The target is a bacterial carboxymuconolactone decarboxylase-like domain-containing protein.

Target sequence: MKKKSGLPFSYNRFQEEFPEIEKQYDQLARKCHASGPLNEKTRRLIKLGMAIGSNSEGAIKSHTRRALALGITPKEIRHAVLLGLTTIGFPKMVAALNWAHEALEEGPIKHQRGD

Starting nanobody, numbered sequentially along the chain: QVQLVESGGGLVQAGGSLRLSCAVSGRTSSTYVVGWFRQAPGKEREFVAGISVKDGSTYVADSAKGRFTISRDNAKNSVYLQMDSLKPEDTALYYCAAIKYDLRDDSDDGADGFYWGQGTQVTVSS

All structures and binding outcomes here are computer predictions, not measurements.

## R104→Q

In the binder's CDR3, R104 packs against target Y11 and Y25. Swapping it for glutamine leaves predicted binding about the same, so the starting design remains the template. Q104 keeps only the Y11 contact, suggesting that arginine adds little in this pose.

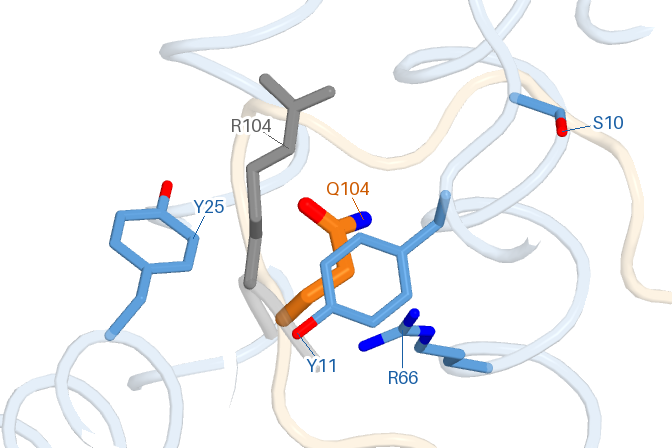
R104→Q beside target Y11 and Y25, with the old side chain gray, the new one orange and target residues blue. Only one of the repeated predictions is pictured each time, with dashes for its possible hydrogen bonds; the text counts only contacts that most of the models share.

## D106→N

Binder D106, also in CDR3, forms a salt bridge with target K47. Removing its charge makes no real difference to predicted binding, and the template stays. The pose shifts, and N106 makes a backbone hydrogen bond to target S56. The salt bridge appears dispensable.

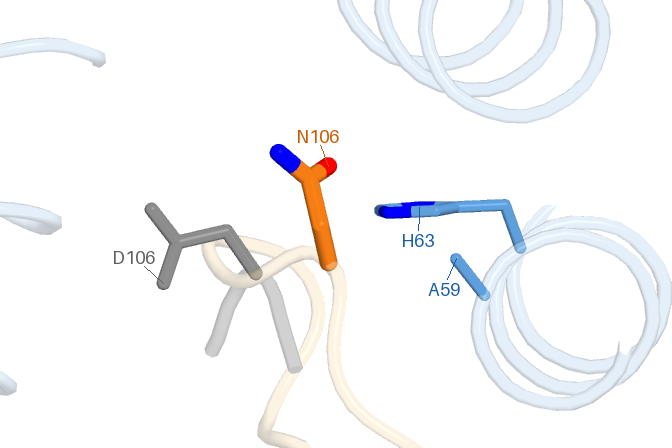
D106→N near target A59 and H63, with the old binder laid onto the new pose.

## Y59→L + K100→T + G110→M

CDR2's Y59 hydrogen-bonds to target E40 and packs against L70. In CDR3, K100 hydrogen-bonds to target N12, while G110 grazes target G58, S62 and R65.

The trio is predicted to weaken binding and is dropped. No reliable pose emerges, so lost hydrogen bonds and crowding by methionine are only possible explanations.

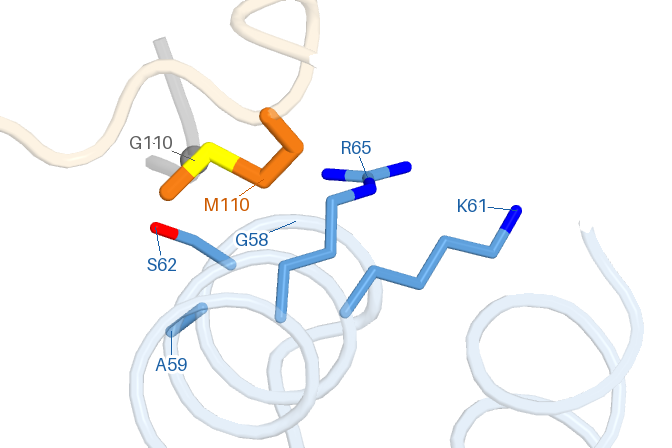
G110→M near target G58, S62 and R65.

## S52→I + I99→V + D106→H

S52 in CDR2 has no consistent contact, CDR3's I99 rests against target R65 and R66, and binder D106 pairs with target K47.

This mutant is predicted to strengthen binding and becomes the template. I52 reaches target L70, V99 keeps both arginine contacts, and H106 gives up the salt bridge. Binder Y59 also loses its hydrogen bond. Hydrophobic packing on L70 plausibly helps, though no substitution can be credited alone.

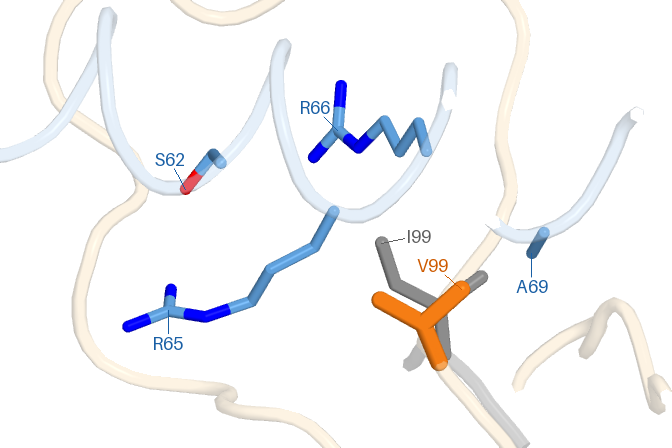
I99→V beside target R65 and R66.

## L103→I

CDR3's L103 now only brushes target A29 and R30. With isoleucine, predicted binding is essentially unchanged, and the template stands. In a shifted pose, I103 meets target Y11, E22 and D26, while binder V99 leaves target R65, perhaps an even trade.

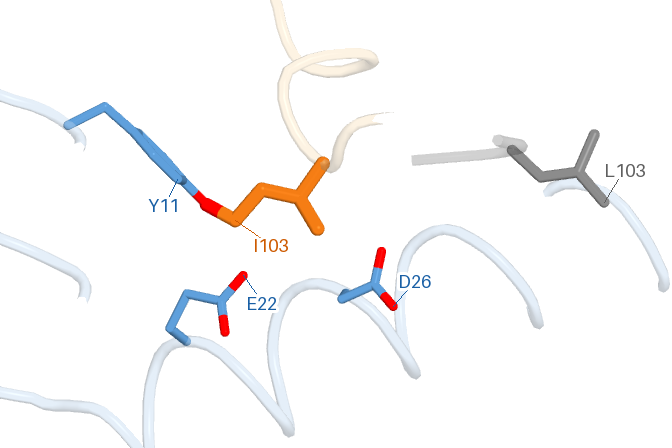
L103→I near target Y11, E22 and D26, with the old binder laid onto the new pose.

## V33→I

V33 in CDR1 sits against target A69. One extra carbon is predicted to strengthen binding, and I33 joins the template. The pose shifts, and the isoleucine spans target R66, A69 and L70, probably covering this largely nonpolar patch more fully.

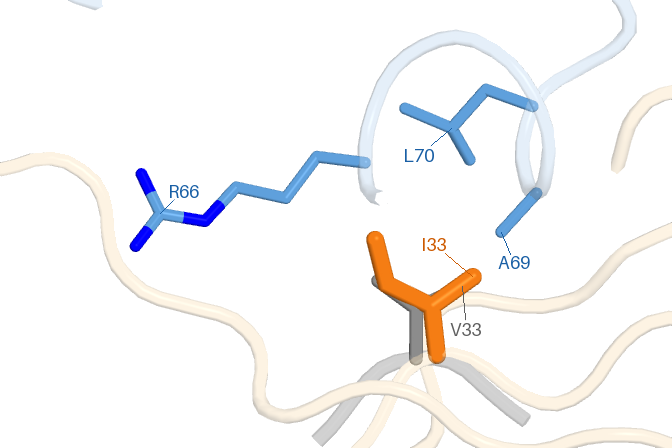
V33→I beside target R66, A69 and L70.

## D108→W + D112→T + F114→W

All three lie in CDR3. D108 skims target F9, D112 makes a backbone hydrogen bond to target R65, and F114 packs against target R65, L68 and A69.

Together, the substitutions are predicted to weaken binding sharply and are discarded. The model finds no trustworthy pose. Two tryptophans may be too bulky, or losing two acids may hurt beside a basic surface.

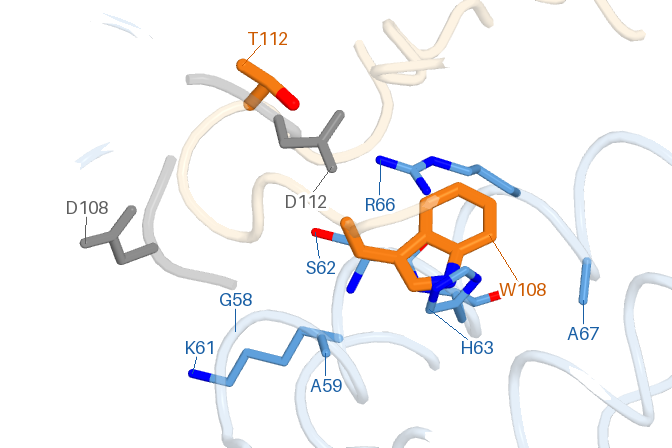
D108→W + D112→T near target K61, S62 and R66, with the mutant laid onto the template's pose.

## K54→Q + D108→F + F114→M

CDR2's K54 lies near the like-charged target R30. Binder D108 hardly reaches target F9, and binder F114 covers target R65, L68 and A69.

Predicted binding holds steady, as does the template. Q54 hydrogen-bonds to R30, F108 finds no lasting partner, and M114 loses L68. Relief from repulsion may offset the reduced packing.

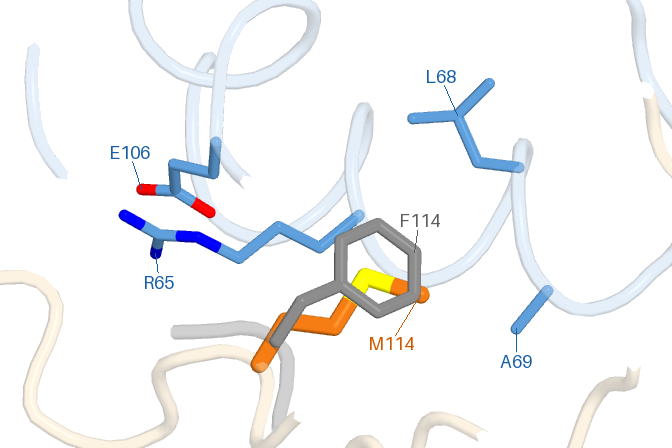
F114→M beside target R65, L68 and A69.

## G50→Q + D112→Q

G50 in CDR2 lightly touches target A69, and binder D112 has its backbone hydrogen bond to target R65. The two glutamines are predicted to weaken binding greatly and are rejected. Without a dependable pose the cause is uncertain, but position 50 may lack room for a long side chain.

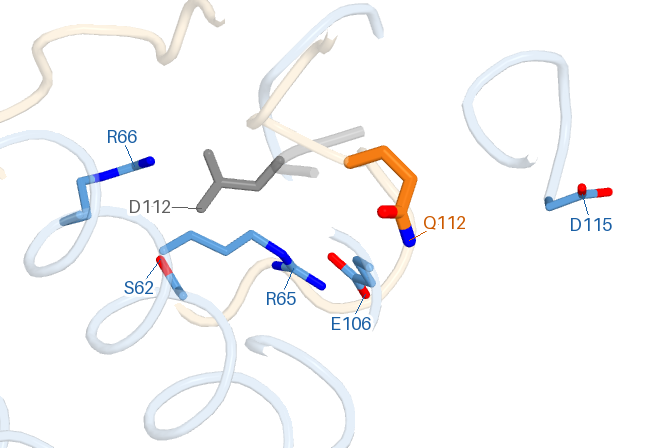
D112→Q near target S62, R65 and R66.

## Y101→D + L103→D

In CDR3, Y101 grazes target H33, E40 and R44, while L103 now leans on target A29, R30 and H33.

The paired aspartates are predicted to strengthen binding, giving a new template. D101 forms a salt bridge with R44. D103 packs against H33 and target K47, hydrogen-bonding to the first and making a backbone hydrogen bond with the second. Acids likely suit this basic patch, though their separate contributions are unknown.

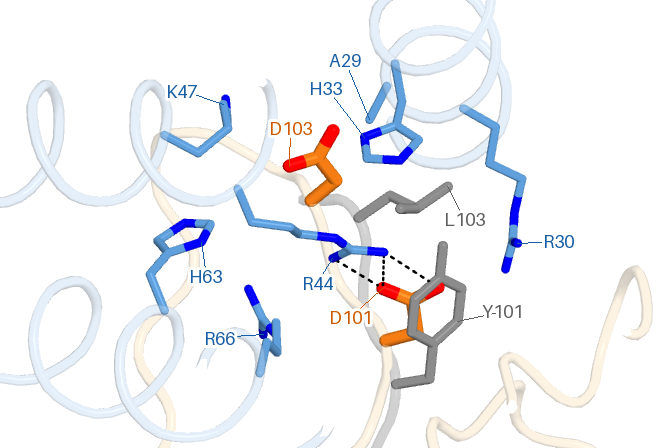
Y101→D + L103→D near target H33, R44 and K47.

## D112→V

Binder D112 now makes only glancing contact with target K3 and G6. Valine has no appreciable effect on predicted binding and is not adopted. It just reaches target R65, and binder F114 regains target L68. Position 112 seems peripheral in this pose.

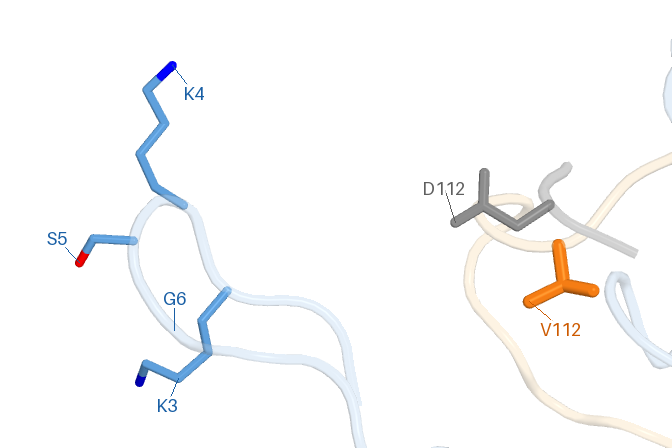
D112→V near target K3 and G6.

## G35→S + R104→L + F114→L

CDR1's G35 brushes target A69, and binder F114 rests on target R65. Binder R104 now hydrogen-bonds to target Y11, forms salt bridges with E22 and D26, and packs along Y11, Y25, D26 and A29.

Predicted binding comes out about level, so the template is retained. L104 keeps the tyrosine packing and adds a backbone hydrogen bond to target R66. S35 hydrogen-bonds to A69's backbone, and L114 stays on R65. The new bonds may compensate for the lost salt bridges.

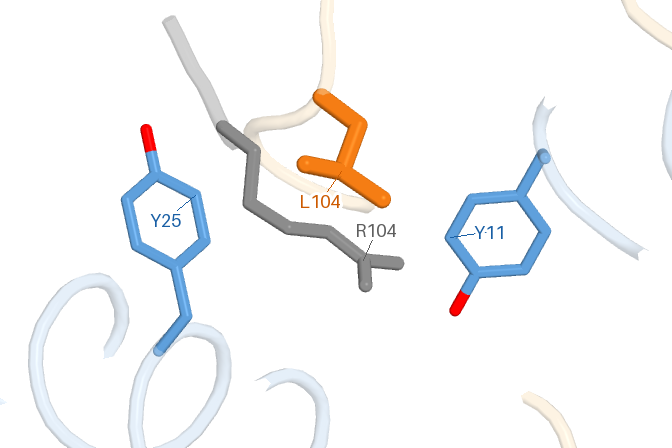
R104→L beside target Y11 and Y25, with the old binder laid onto the new pose.

## R104→L

Here only binder R104 changes, with its links to target Y11, E22 and D26 at stake. The substitution is predicted to weaken binding severely and is set aside.

L104 merely packs against target Y11 and Y25, while binder I33 and V99 lose target R66 and R65, respectively. The missing polar bonds probably matter more now than when glutamine was tried, since R104 then had no salt bridges. The previous mutant's other substitutions apparently cushioned the loss.

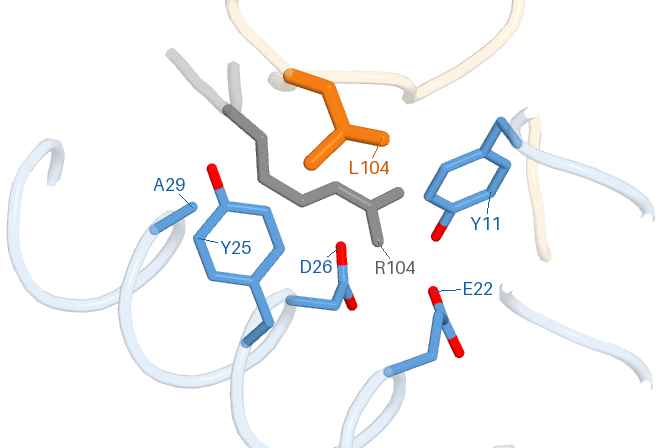
R104→L among target Y11, E22, Y25 and D26.

## I33→T

Binder I33 spans target R66, A69 and L70. Threonine is predicted to weaken binding, so isoleucine stays. T33 touches only A69, and target R44's salt bridge passes from binder D101 to D103. As with valine, a shorter side chain seems to leave the patch underfilled.

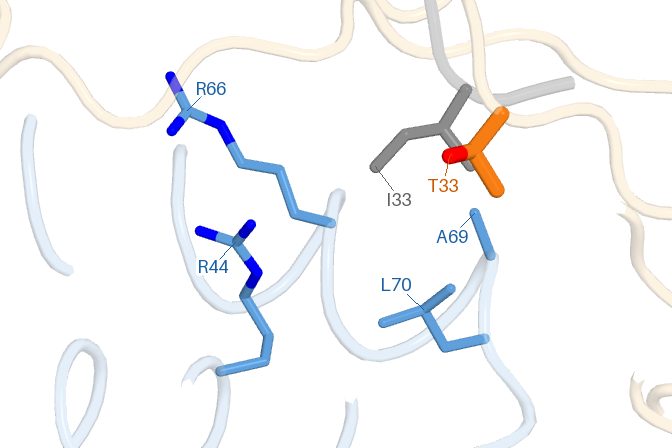
I33→T near target R66, A69 and L70.

## D55→G + R104→L

CDR2's D55 has no regular target partner, whereas binder R104 engages target Y11, E22 and D26. This pairing is predicted to weaken binding drastically and is not kept. No convincing pose forms. Leucine alone was already costly, so glycine's role is unclear.

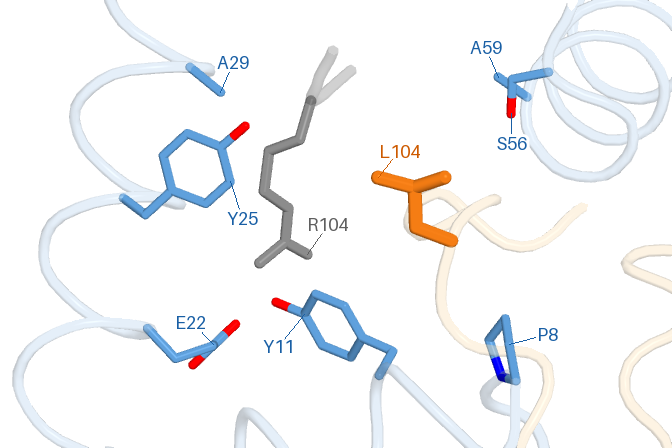
R104→L near target Y11, E22 and Y25, with the mutant laid onto the template's pose.

## What the target wants

The best design carries V33→I + S52→I + I99→V + Y101→D + L103→D + D106→H. It is predicted to bind far more strongly than the start, with moderate confidence in its interface.

Final sequence: QVQLVESGGGLVQAGGSLRLSCAVSGRTSSTYIVGWFRQAPGKEREFVAGIIVKDGSTYVADSAKGRFTISRDNAKNSVYLQMDSLKPEDTALYYCAAVKDDDRDHSDDGADGFYWGQGTQVTVSS

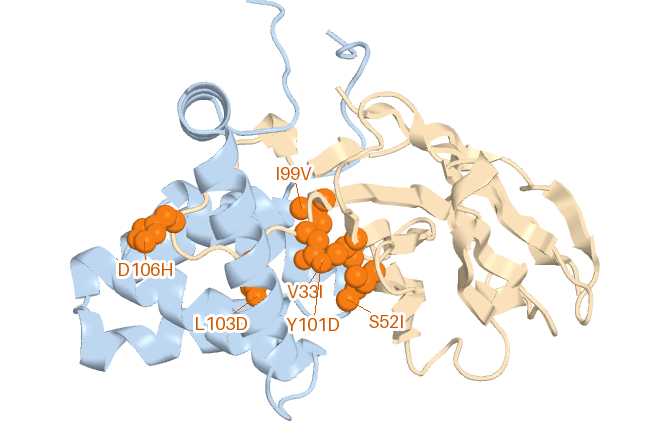
The final complex, with the target pale blue, the binder pale orange and side chains that differ from the start as orange spheres.

The predictions favor hydrophobic coverage of target L68, A69 and L70, supplied by binder I33, F37, F47, I52 and Y59. The clearest case is position 33, where isoleucine outperforms valine and threonine. Binder V99 and F114 add packing on target R65, and the framework's Y95 and W116 meet target P108.

In CDR3, the predictions favor matched charges: aspartates at 101 and 103 facing target R44, H33 and K47, and arginine at 104 facing target E22 and D26. Binder positions 106 and 112 appear more forgiving.

They argue against a short or polar side chain at binder position 33, and against leucine at 104 without compensating changes. Extra bulk at 50, 110 or 114 is also suspect, though it was only tried alongside other substitutions.